# Reading an antibody interface by mutation: a FecCD-family permease protein

The target is a putative ABC transporter permease protein of the FecCD family, from Pseudomonadota; the binder is an antibody Fv with a heavy chain (HC) and a light chain (LC).

Target: MVFKNHGSAVHNGQDCSSGYEFSENLLKNIAIQVKSSNFRKGKDWKAVMGGLPILISIDDEVFLRGVLSGEEKLNKDDVVIADVKLIQTIEQNKIVNNYRAVNVIEHKKSSQICTF

Starting binder, each chain numbered sequentially from 1: VH: QVQLTESGPGLVAPSQSLSITCTVSGFSLTIYAVHWVRQPPGKGLEWLVVIYYGGGTDYNSALKSRLSISKDNSKSQVFLKMNSLQTDDTAMYYCARGNEMSYWGQGTTLTVSS VL: DIELTQSPATLSVTPGDSVSLSCRASQSIDENLHWYQQKSHESPRLLIKYADLQESGIPSRFSGSGSGTDFTLSINSVETEDFGMYFCQQDYDESETFGGGTKLEIK

Here is the predicted structure of the unmutated complex.
């Protein structure tokens, strides 16, 4: 039996070669440092999460529209605090991570981070 | 395993329309974008169009008036249509997975000839 | 559309040489530049994404660098399986583009 949970639980076994979703988790209040300055709809952002380079897409439409319109001034090395959906699939016996920022909570400018 | 397979008509007369299908397996169209890219014989790559996991699209600006893309997530299929074909649309047509095009199909040849 | 100019058009080398392939954008594309290899009669293969991020399974001799308008793909100690075409591609703009390619061939 295969089912999905919205918590941190993983699904019961699936074919490891399938590439279909293995688990889906919501990670709350995650700090993401932005490395790419291109924030177009539908594209991945180059970012760092907990020291790990990642690619992440933005599903927070209000925040994304603000960035694209220029109302939200997001620069390289700024930090975004967001809820992040982690979708894990299995491809060729390896776990593959897909990150999606679903709710942006806070935007911290890199110049303000340096004032600590 | 991740696979993409293109299928199309092979030979089409000028002024007709192209319809080709990318059938995918080993991944979900609700997670990954799919692109179409073509390559004329002996020439470089030309990007055509992308459909994102959420259904949004972006098109090659020079070809936008002749192109459309759609998908059926439940059938794991992506559809490309191109209108008003001419002989210089003769090419290998590829579909590719992901915003950074990490997996490619083997391609399908389209010849536009009278 | 953003034009990508690749140079040289052809690069003839002996296995064991180290080489650099150039891609120049007509405007700044930040780090939104990706590199592909295409061997004869094969589909393209992604090597480097976002200027310097190596794709999983790609040999460590391939590396990328650059930002803005000038980008480089470096191959440290070319091997016989590396000969073929190399393309850069940008996804900064809504209308994505490829460069014209660099052919890497045996001297």
């Amino acid at each position: 039996m295969v089912f999905k949970n919205h918590g941190s639980a993983v699904h019961n076994g699936q074919d490891c070669s399938s590439g279909y979703e293995f688990s889906e988790n919501l990670l709350k209040n995650i700090a993401i440092q932005v490395k790419s300055s291109n924030f177009r709809k539908g594209k991945d952002w180059k970012a760092v999460m907990g020291g790990l380079p990642i690619l992440i897409s933005i599903d927070d439409e209000v925040f994304l529209r603000g960035v694209l319109s220029g109302e939200e001034k997001l620069n390289k090395d700024d930090v975004v605090i967001a809820d992040v959906k982690l979708i894990q699939t299995i491809e060729q016996n390896k776990i593959v991570n897909n990150y999606r920022a679903v709710n942006v909570i806070e935007h911290k400018k890199s110049s303000q981070i340096c004032t600590f | 395993q991740v696979q993409l397979t293109e299928s199309g008509p092979g030979l089409v007369a000028p002024s007709q329309s192209l319809s080709i299908t990318c059938t995918v397996s080993g991944f979900s169209l609700t997670i990954y974008a799919v692109h179409w890219v073509r390559q004329p014989p002996g020439k470089g790559l030309e990007w055509l169009v992308v459909i994102y996991y959420g259904g949004g699209t972006d098109y090659n600006s020079a070809l936008k008036s002749r192109l459309s893309i759609s998908k059926d997530n439940s059938k794991s299929q992506v559809f490309l249509k191109m209108n008003s074909l001419q002989t210089d649309d003769t090419a290998m047509y590829y579909c590719a997975r992901g915003n950074e095009m990490s997996y490619w199909g083997q391609g399908t040849t389209l010849t536009v000839s009278s | 559309d953003i034009e990508l100019t690749q140079s040289p058009a052809t690069l003839s080398v002996t296995p064991g040489d180290s080489v650099s392939l150039s891609c120049r954008a007509s405007q700044s594309i930040d780090e939104n530049l990706h590199w592909y290899q295409q061997k004869s009669h094969e589909s393209p293969r992604l090597l480097i994404k976002y200027a310097d991020l190596q794709e999983s399974g790609i040999p460590s001799r391939f590396s990328g660098s650059g930002s803005g308008t000038d980008f480089t793909l470096s191959i440290n100690s070319v091997e016989t399986e590396d000969f073929g075409m190399y393309f850069c591609q940008q996804d900064y703009d809504e209308s994505e583009t490829f460069g014209g390619g660099t052919k890497l061939e045996i001297k």

Every structure and every binding effect below is computed; nothing here has been measured.

## 1. HC Y53R/D58F/Y103W

Tagged HC Y53R/D58F/Y103W, the binder is now predicted to bind the target far less readily, so the starting design stays the reference. In the reference, HC Tyr53 (CDR-H2) hydrogen-bonds to target Ser57 and Asp59 and packs against Asp59 and Arg100. HC Asp58 forms a salt bridge with target Arg40, while HC Tyr103 (CDR-H3) only grazes Glu91 and Gln92. The candidate has no pose the prediction trusts, so its new contacts can't be read. One likely contributor is Phe58, which has no charge to offer Arg40.

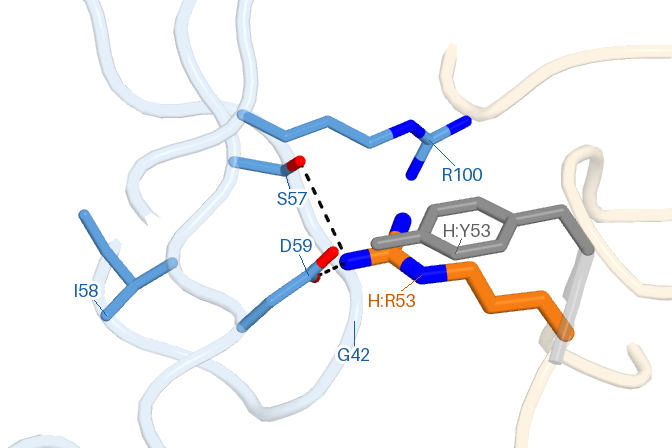
HC Y53R near target Gly42, Ser57, Ile58, Asp59 and Arg100, with the old side chain in gray, the new one in orange and the target in blue. Here and below, any dashes link polar atoms that lie close in one sampled model; the description keeps to bonds found in a majority of the models.

## 2. LC D91A/E94S

For the LC D91A/E94S variant, binding to the target probably deteriorates, and the reference is unchanged. Both positions are in CDR-L3. LC Asp91 makes a salt bridge with target Lys43, packs on it, and hydrogen-bonds to Arg40 through its backbone. Ala91 keeps only a backbone hydrogen bond, now to Asn38. LC Glu94 had little contact with Arg40, and Ser94 has just as little with Lys41. The candidate gives up two acids facing a basic stretch of the target, which plausibly costs it, although LC Glu96 picks up a salt bridge with Lys41.

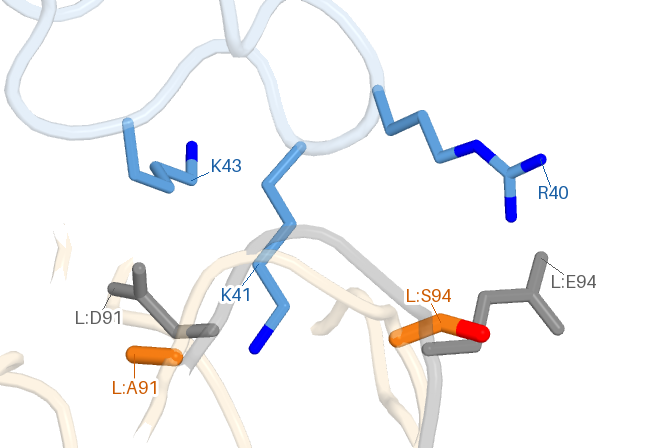
LC D91A and E94S near target Arg40, Lys41 and Lys43.

## 3. HC F27I/I31P/Y53M

Against the reference, HC F27I/I31P/Y53M likely loses on binding, and by a wide margin; nothing is carried forward. HC Ile31 (CDR-H1) packs on target Ile87 and Asn98 and hydrogen-bonds to Arg100 through its backbone. HC Tyr53 has its polar and packing contacts with Ser57, Asp59 and Arg100. HC Phe27 lies at the edge, lightly touching Ser18, Gly19 and Tyr20. Again no reliable pose emerges. Met53 can't replace the hydrogen bonds of the tyrosine hydroxyl, which may be part of the problem, but three mutations arrive together.

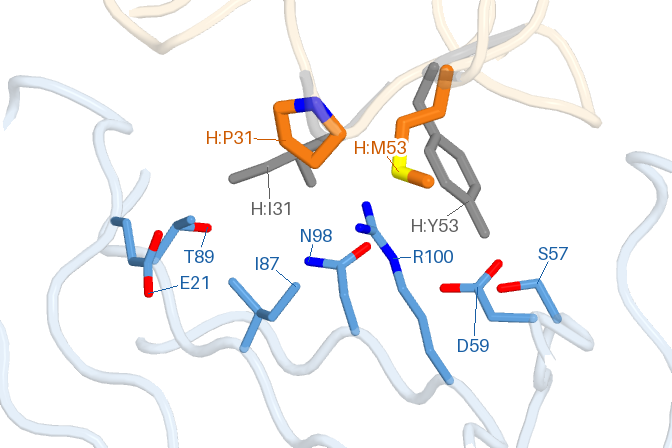
HC I31P and Y53M, laid onto the earlier design's pose, near target Glu21, Ser57, Asp59, Ile87, Thr89, Asn98 and Arg100.

## 4. HC Y32W with LC D93S

Tagged HC Y32W and LC D93S, the binder is now predicted to bind the target more readily. This candidate becomes the reference, with both mutations kept. HC Tyr32 (CDR-H1) hydrogen-bonds to target Glu91 and Asn98 and packs on Asn98; Trp32 drops those contacts and packs on Val96 instead. LC Asp93 (CDR-L3) had a backbone hydrogen bond to Arg40, and Ser93 makes only slight contact there. A large aromatic ring against a nonpolar valine is a reasonable explanation, though the two mutations aren't separated.

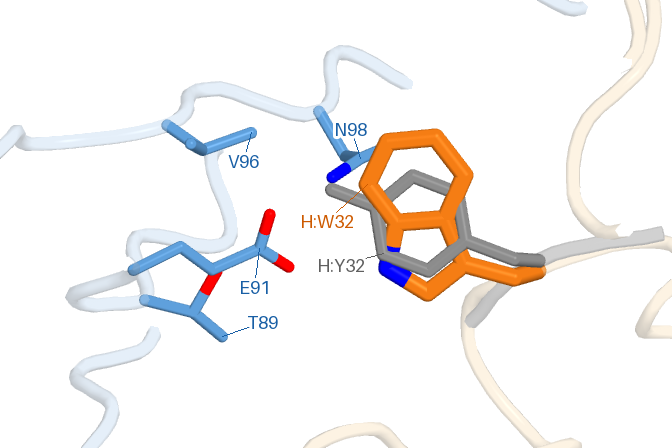
HC Y32W near target Thr89, Glu91, Val96 and Asn98.

## 5. HC V34M/Y52E/G54D/E100Q

For the HC V34M/Y52E/G54D/E100Q variant, binding to the target probably improves, and all four mutations join the reference. In CDR-H2, HC Tyr52 packed on target Gly42 and Lys43; Glu52 still packs on Lys43 and adds a salt bridge with Lys41. HC Gly54 touched nothing, whereas Asp54 forms a salt bridge with Lys43. In CDR-H3, HC Glu100 sat near target Asp44, acid beside acid, and Gln100 removes that clash of charge. HC residue 34 has no steady target contact either way. The better match of charges probably helps, without showing which mutation matters most.

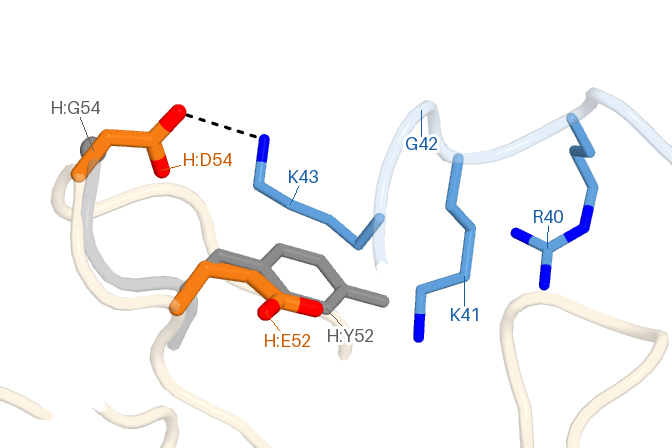
HC Y52E and G54D near target Arg40, Lys41, Gly42 and Lys43.

## 6. HC F27W/Y53L/N99H with LC D30Q

Against the reference, HC F27W/Y53L/N99H with LC D30Q likely loses on binding, heavily, so the reference stands. HC Tyr53 now packs on target Lys43, Ser57, Asp59 and Arg100 and hydrogen-bonds to Asp59. HC Asn99 hydrogen-bonds to Asp44, and LC Asp30 (CDR-L1) to Ser37; HC Phe27 has only light contacts. The prediction can't place the candidate dependably. Leu53 has neither an aromatic ring nor a hydroxyl, a plausible handicap, but the other three mutations may contribute.

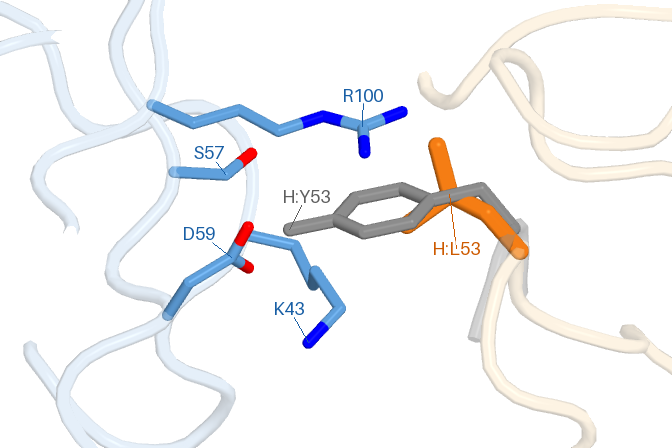
HC Y53L, laid onto the earlier design's pose, near target Lys43, Ser57, Asp59 and Arg100.

## 7. HC V50A/E52M/Y53I/D54G

Tagged HC V50A/E52M/Y53I/D54G, the binder is now predicted to bind the target far less readily, and the reference is kept. All four positions are in CDR-H2. HC Glu52 and Asp54 hold salt bridges with target Lys41 and Lys43, HC Tyr53 covers the neighboring Ser57, Asp59 and Arg100, and HC Val50 just brushes Lys41. No dependable pose comes out for the candidate. Met52 and Gly54 remove two negative charges opposite two lysines, which likely hurts, alongside the change at Tyr53.

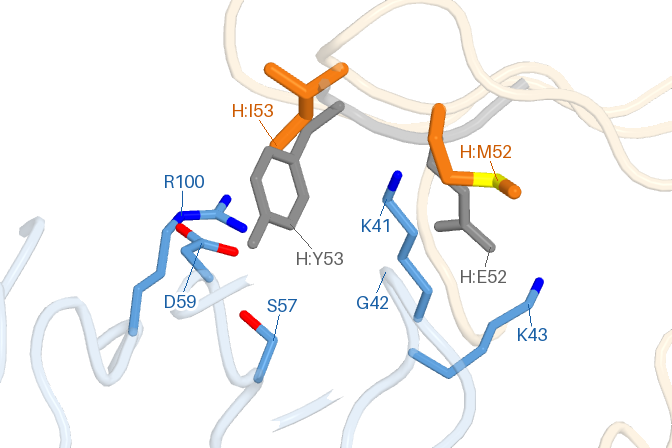
HC Y53I and E52M near target Lys41, Gly42, Lys43, Ser57, Asp59 and Arg100.

## 8. HC W32H/R97H with LC L53W/E94Q

For the HC W32H/R97H, LC L53W/E94Q variant, binding to the target probably deteriorates a great deal, and the reference holds. LC Trp53 (CDR-L2) gains packing on target Lys46, Pro53, Ile54 and Leu55, where Leu53 had only a slight touch on Lys46. On the heavy chain, His32 swaps packing on Val96 for a hydrogen bond to Glu91, while His97 loses the salt bridge Arg97 made with Glu91. LC Gln94 no longer packs on Arg40. The lost Arg97 charge pair is a likely cost that the extra tryptophan packing doesn't cover.

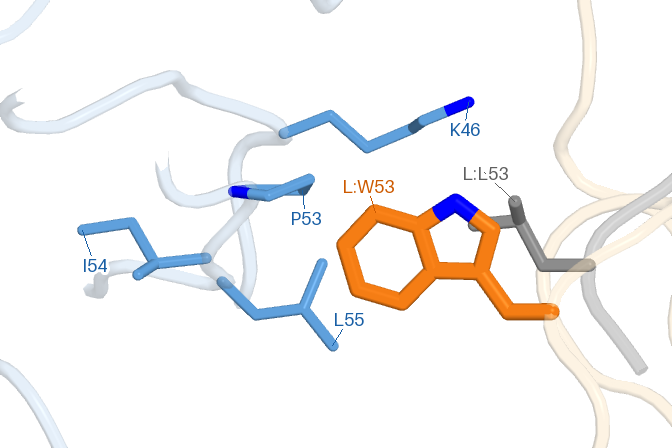
LC L53W near target Lys46, Pro53, Ile54 and Leu55.

## 9. HC F27Y/Y53W

Against the reference, HC F27Y/Y53W likely loses on binding by a large margin, so neither mutation is adopted. HC Trp53 still packs on target Asp59 and Arg100, but the hydrogen bond to Asp59 and the packing on Lys43 and Ser57 are gone. HC Tyr27 grazes Tyr20 much as Phe27 did. The salt bridge from HC Glu52 to Lys41 also disappears. Trp53 keeps the aromatic character but not the hydroxyl, so that missing group may matter here.

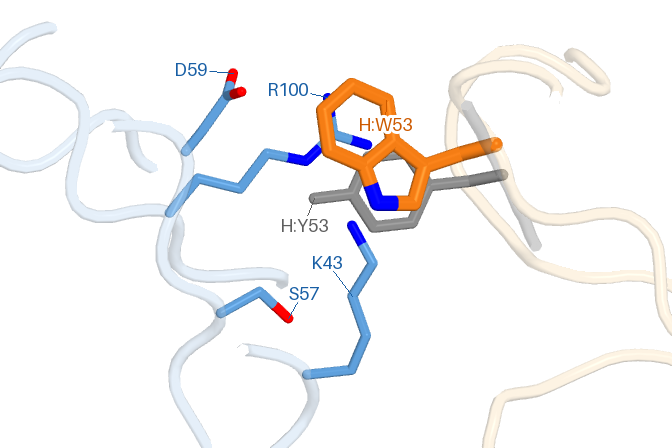
HC Y53W near target Lys43, Ser57, Asp59 and Arg100.

## 10. HC R97K/Y103R with LC Y50R/Y92L

Tagged HC R97K/Y103R and LC Y50R/Y92L, the binder is now predicted to bind the target far less readily; the reference remains. HC Lys97 preserves the salt bridge with target Glu91, and HC Arg103 still only skims Gln92. LC Arg50 (CDR-L2) hydrogen-bonds to Ser36 and the backbone of Asp44, yet packs on Lys46. LC Leu92 keeps packing on Asn38 but loses the backbone hydrogen bonds to Asn38 and Arg40. Putting Arg50 against Lys46 sets positive beside positive, a probable penalty within a group of four.

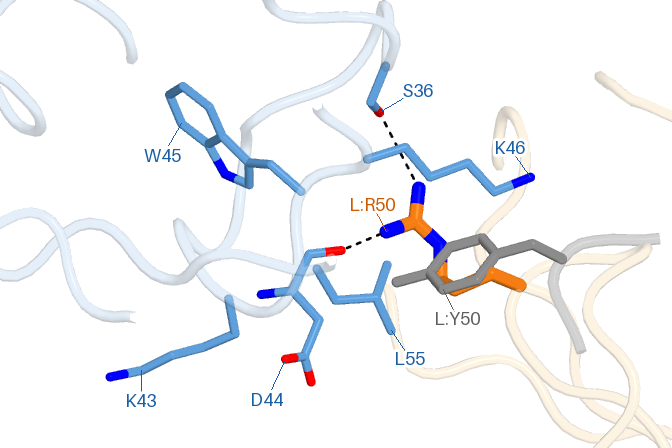
LC Y50R near target Ser36, Lys43, Asp44, Trp45, Lys46 and Leu55.

## 11. HC F27L/Q100T with LC Y50F

For the HC F27L/Q100T, LC Y50F variant, binding to the target probably deteriorates, and the reference doesn't change. LC Phe50 packs on target Asp44, Lys46 and Leu55, but lacks the hydrogen bond Tyr50 made to the backbone of Asp44. HC Thr100 and Leu27 have only marginal contacts, as did the residues they replace. HC Glu52 loses its salt bridge with Lys41. The missing hydroxyl on LC Phe50 is one possible reason; the data can't isolate it.

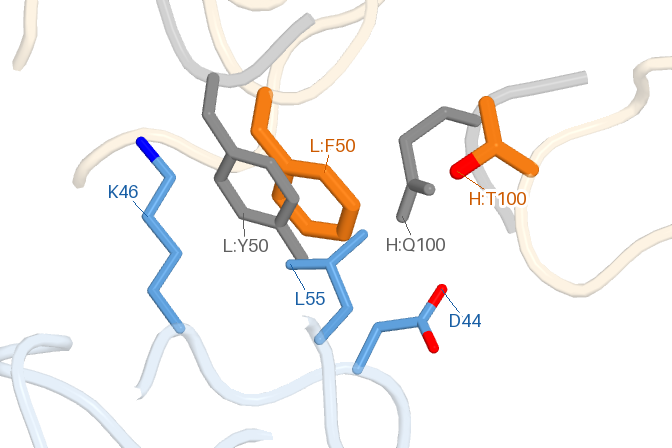
LC Y50F and HC Q100T near target Asp44, Lys46 and Leu55.

## 12. LC Y50D/D91N/E96Y

Against the reference, LC Y50D/D91N/E96Y likely wins on binding, and all three mutations are carried forward. LC Asp50 trades the tyrosine's packing on target Lys46 and Leu55, and its hydrogen bond to Asp44, for a salt bridge with Lys46. LC Asn91 retains the backbone hydrogen bond to Arg40. LC Tyr96 hydrogen-bonds to Arg40, where Glu96 had only faint contact with Lys41. HC Glu52 loses its salt bridge with Lys41, so the change isn't all gain. An acid opposite Lys46 is a sensible contributor, though not a proven one.

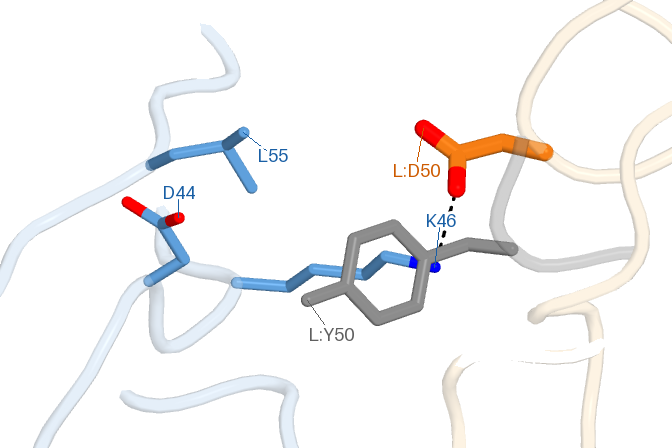
LC Y50D near target Asp44, Lys46 and Leu55.

## 13. HC Y53R with LC D50Y/N91D

Tagged HC Y53R and LC D50Y/N91D, the binder is now predicted to bind the target far less readily, so the reference is retained. HC Arg53 finds a salt bridge with target Asp59 but sits close to Arg100, another positive charge. LC Tyr50 regains packing on Asp44, Lys46 and Leu55 while losing the Asp50 salt bridge with Lys46. The whole pose shifts, and the HC Asp54 and Asp58 salt bridges with Lys43 and Lys41 vanish. Repulsion between Arg53 and Arg100 may contribute.

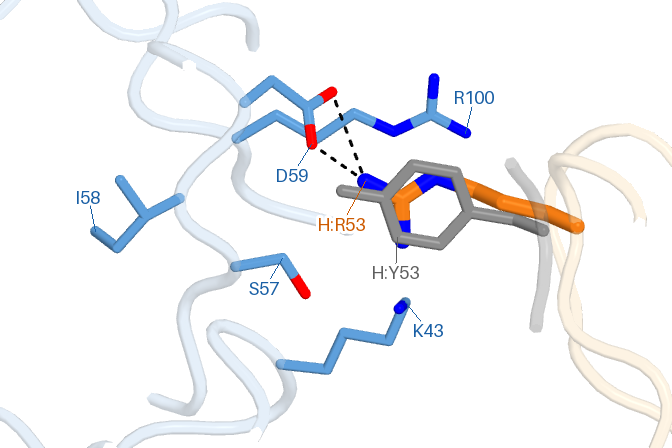
HC Y53R near target Lys43, Ser57, Ile58, Asp59 and Arg100.

## 14. HC T57K/Y103R with LC E94W

For the HC T57K/Y103R, LC E94W variant, binding to the target probably deteriorates, and the reference stays put. LC Trp94 packs on target Arg40 and Lys41, just as Glu94 did. HC Lys57 (CDR-H2) has the same slight contact with Lys41 as Thr57, and HC Arg103 the same faint touch on Glu91 and Gln92 as Tyr103. The contact pattern therefore doesn't explain the loss. Swapping an acid for a neutral residue and adding a lysine, all near target bases, is a charge change that could matter.

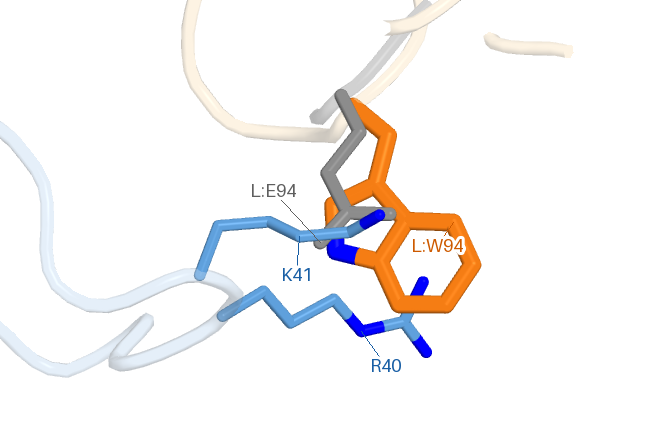
LC E94W near target Arg40 and Lys41.

## 15. HC Y103E with LC Y92R

Against the reference, HC Y103E with LC Y92R likely loses on binding, and neither mutation is kept. LC Arg92 reproduces the contacts of Tyr92: packing on target Asn38 and a backbone hydrogen bond to it. HC Glu103 gives up the light touch on Glu91 and Gln92. Elsewhere, LC Asn91 loses its backbone hydrogen bond to Arg40 and LC Glu94 its packing on Lys41, while HC Glu52 gains a salt bridge with Arg40. These mixed changes don't single out a cause.

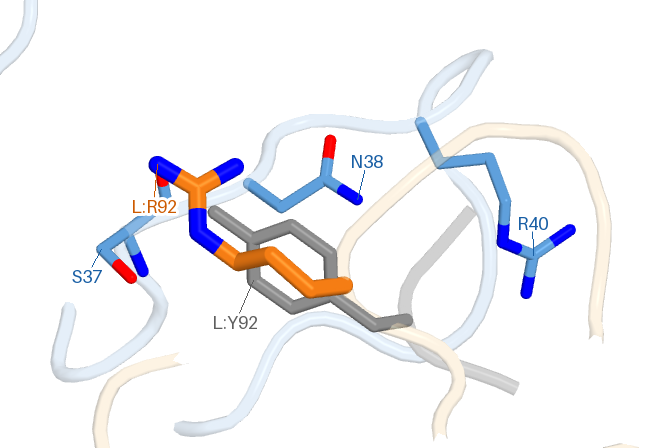
LC Y92R near target Ser37, Asn38 and Arg40.

## 16. HC I31T/Y53F

Tagged HC I31T/Y53F, the binder is now predicted to bind the target far less readily, and the reference survives. HC Ile31 packs on target Ile87 and Asn98; HC Tyr53 packs on Lys43, Ser57, Asp59 and Arg100 and hydrogen-bonds to Asp59. The candidate yields no trustworthy pose. Phe53 differs from tyrosine only by the missing hydroxyl, so losing the Asp59 hydrogen bond may count, but the smaller, more polar Thr31 could equally weaken packing on Ile87.

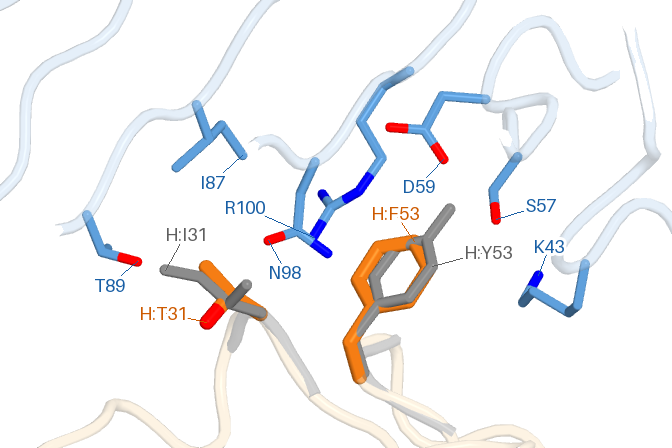
HC Y53F and I31T, laid onto the earlier design's pose, near target Lys43, Ser57, Asp59, Ile87, Thr89, Asn98 and Arg100.

## The resulting design

The best design overall is the reference from candidate 12, carrying HC Y32W/V34M/Y52E/G54D/E100Q and LC Y50D/D91N/D93S/E96Y. It is predicted to bind far better than the starting design.

Final binder: VH: QVQLTESGPGLVAPSQSLSITCTVSGFSLTIWAMHWVRQPPGKGLEWLVVIEYDGGTDYNSALKSRLSISKDNSKSQVFLKMNSLQTDDTAMYYCARGNQMSYWGQGTTLTVSS VL: DIELTQSPATLSVTPGDSVSLSCRASQSIDENLHWYQQKSHESPRLLIKDADLQESGIPSRFSGSGSGTDFTLSINSVETEDFGMYFCQQNYSESYTFGGGTKLEIK

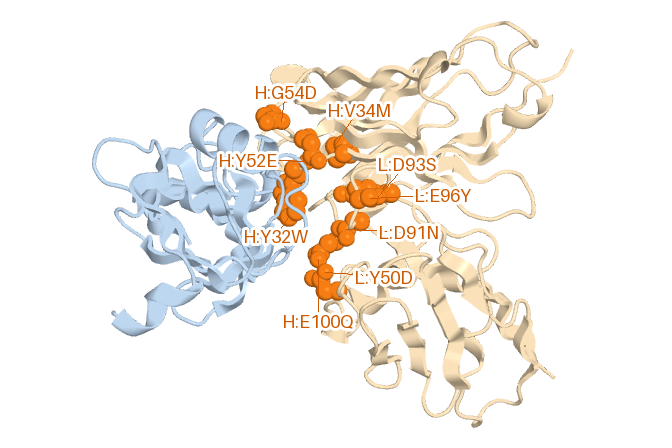
The whole final complex, with the target in pale blue, the binder in pale orange and the side chains that differ from the start as orange spheres.

## What this target wants from a binder

The predictions favor acids opposite the target's basic stretch. HC Asp54 pairs with Lys43, HC Asp58 with Lys41, and LC Glu31 and Asp50 with Lys46. HC Glu52 is less clear: it arrives in a winning group, but its salt bridge with Lys41 is later lost without harm to the overall prediction. Polar groups also work here, as LC Tyr96 does on Arg40. Avoid adding positive charge at this face; LC Arg50 is the clearest warning, though it came with other changes.

At target Glu91 the need reverses. HC Arg97 supplies the matching positive charge; lysine keeps the pairing but histidine loses it, and both appear in losing groups.

HC Tyr53 looks like the position to protect. Arginine, methionine, leucine, isoleucine, tryptophan and phenylalanine all come with large predicted losses, always alongside other mutations. The safest reading is to keep both its ring and its hydroxyl. Nearby, the predictions favor nonpolar HC Ile31 against Ile87 and aromatic HC Trp32 against Val96.

Weak contact doesn't mean freedom to mutate. No replacement tried at HC Phe27 or HC Tyr103 appears in a winning candidate, although neither residue does more than graze the target. Nor does extra packing guarantee a gain, as LC Trp53 shows. Because nearly every lesson comes from grouped mutations, single changes are the natural next test.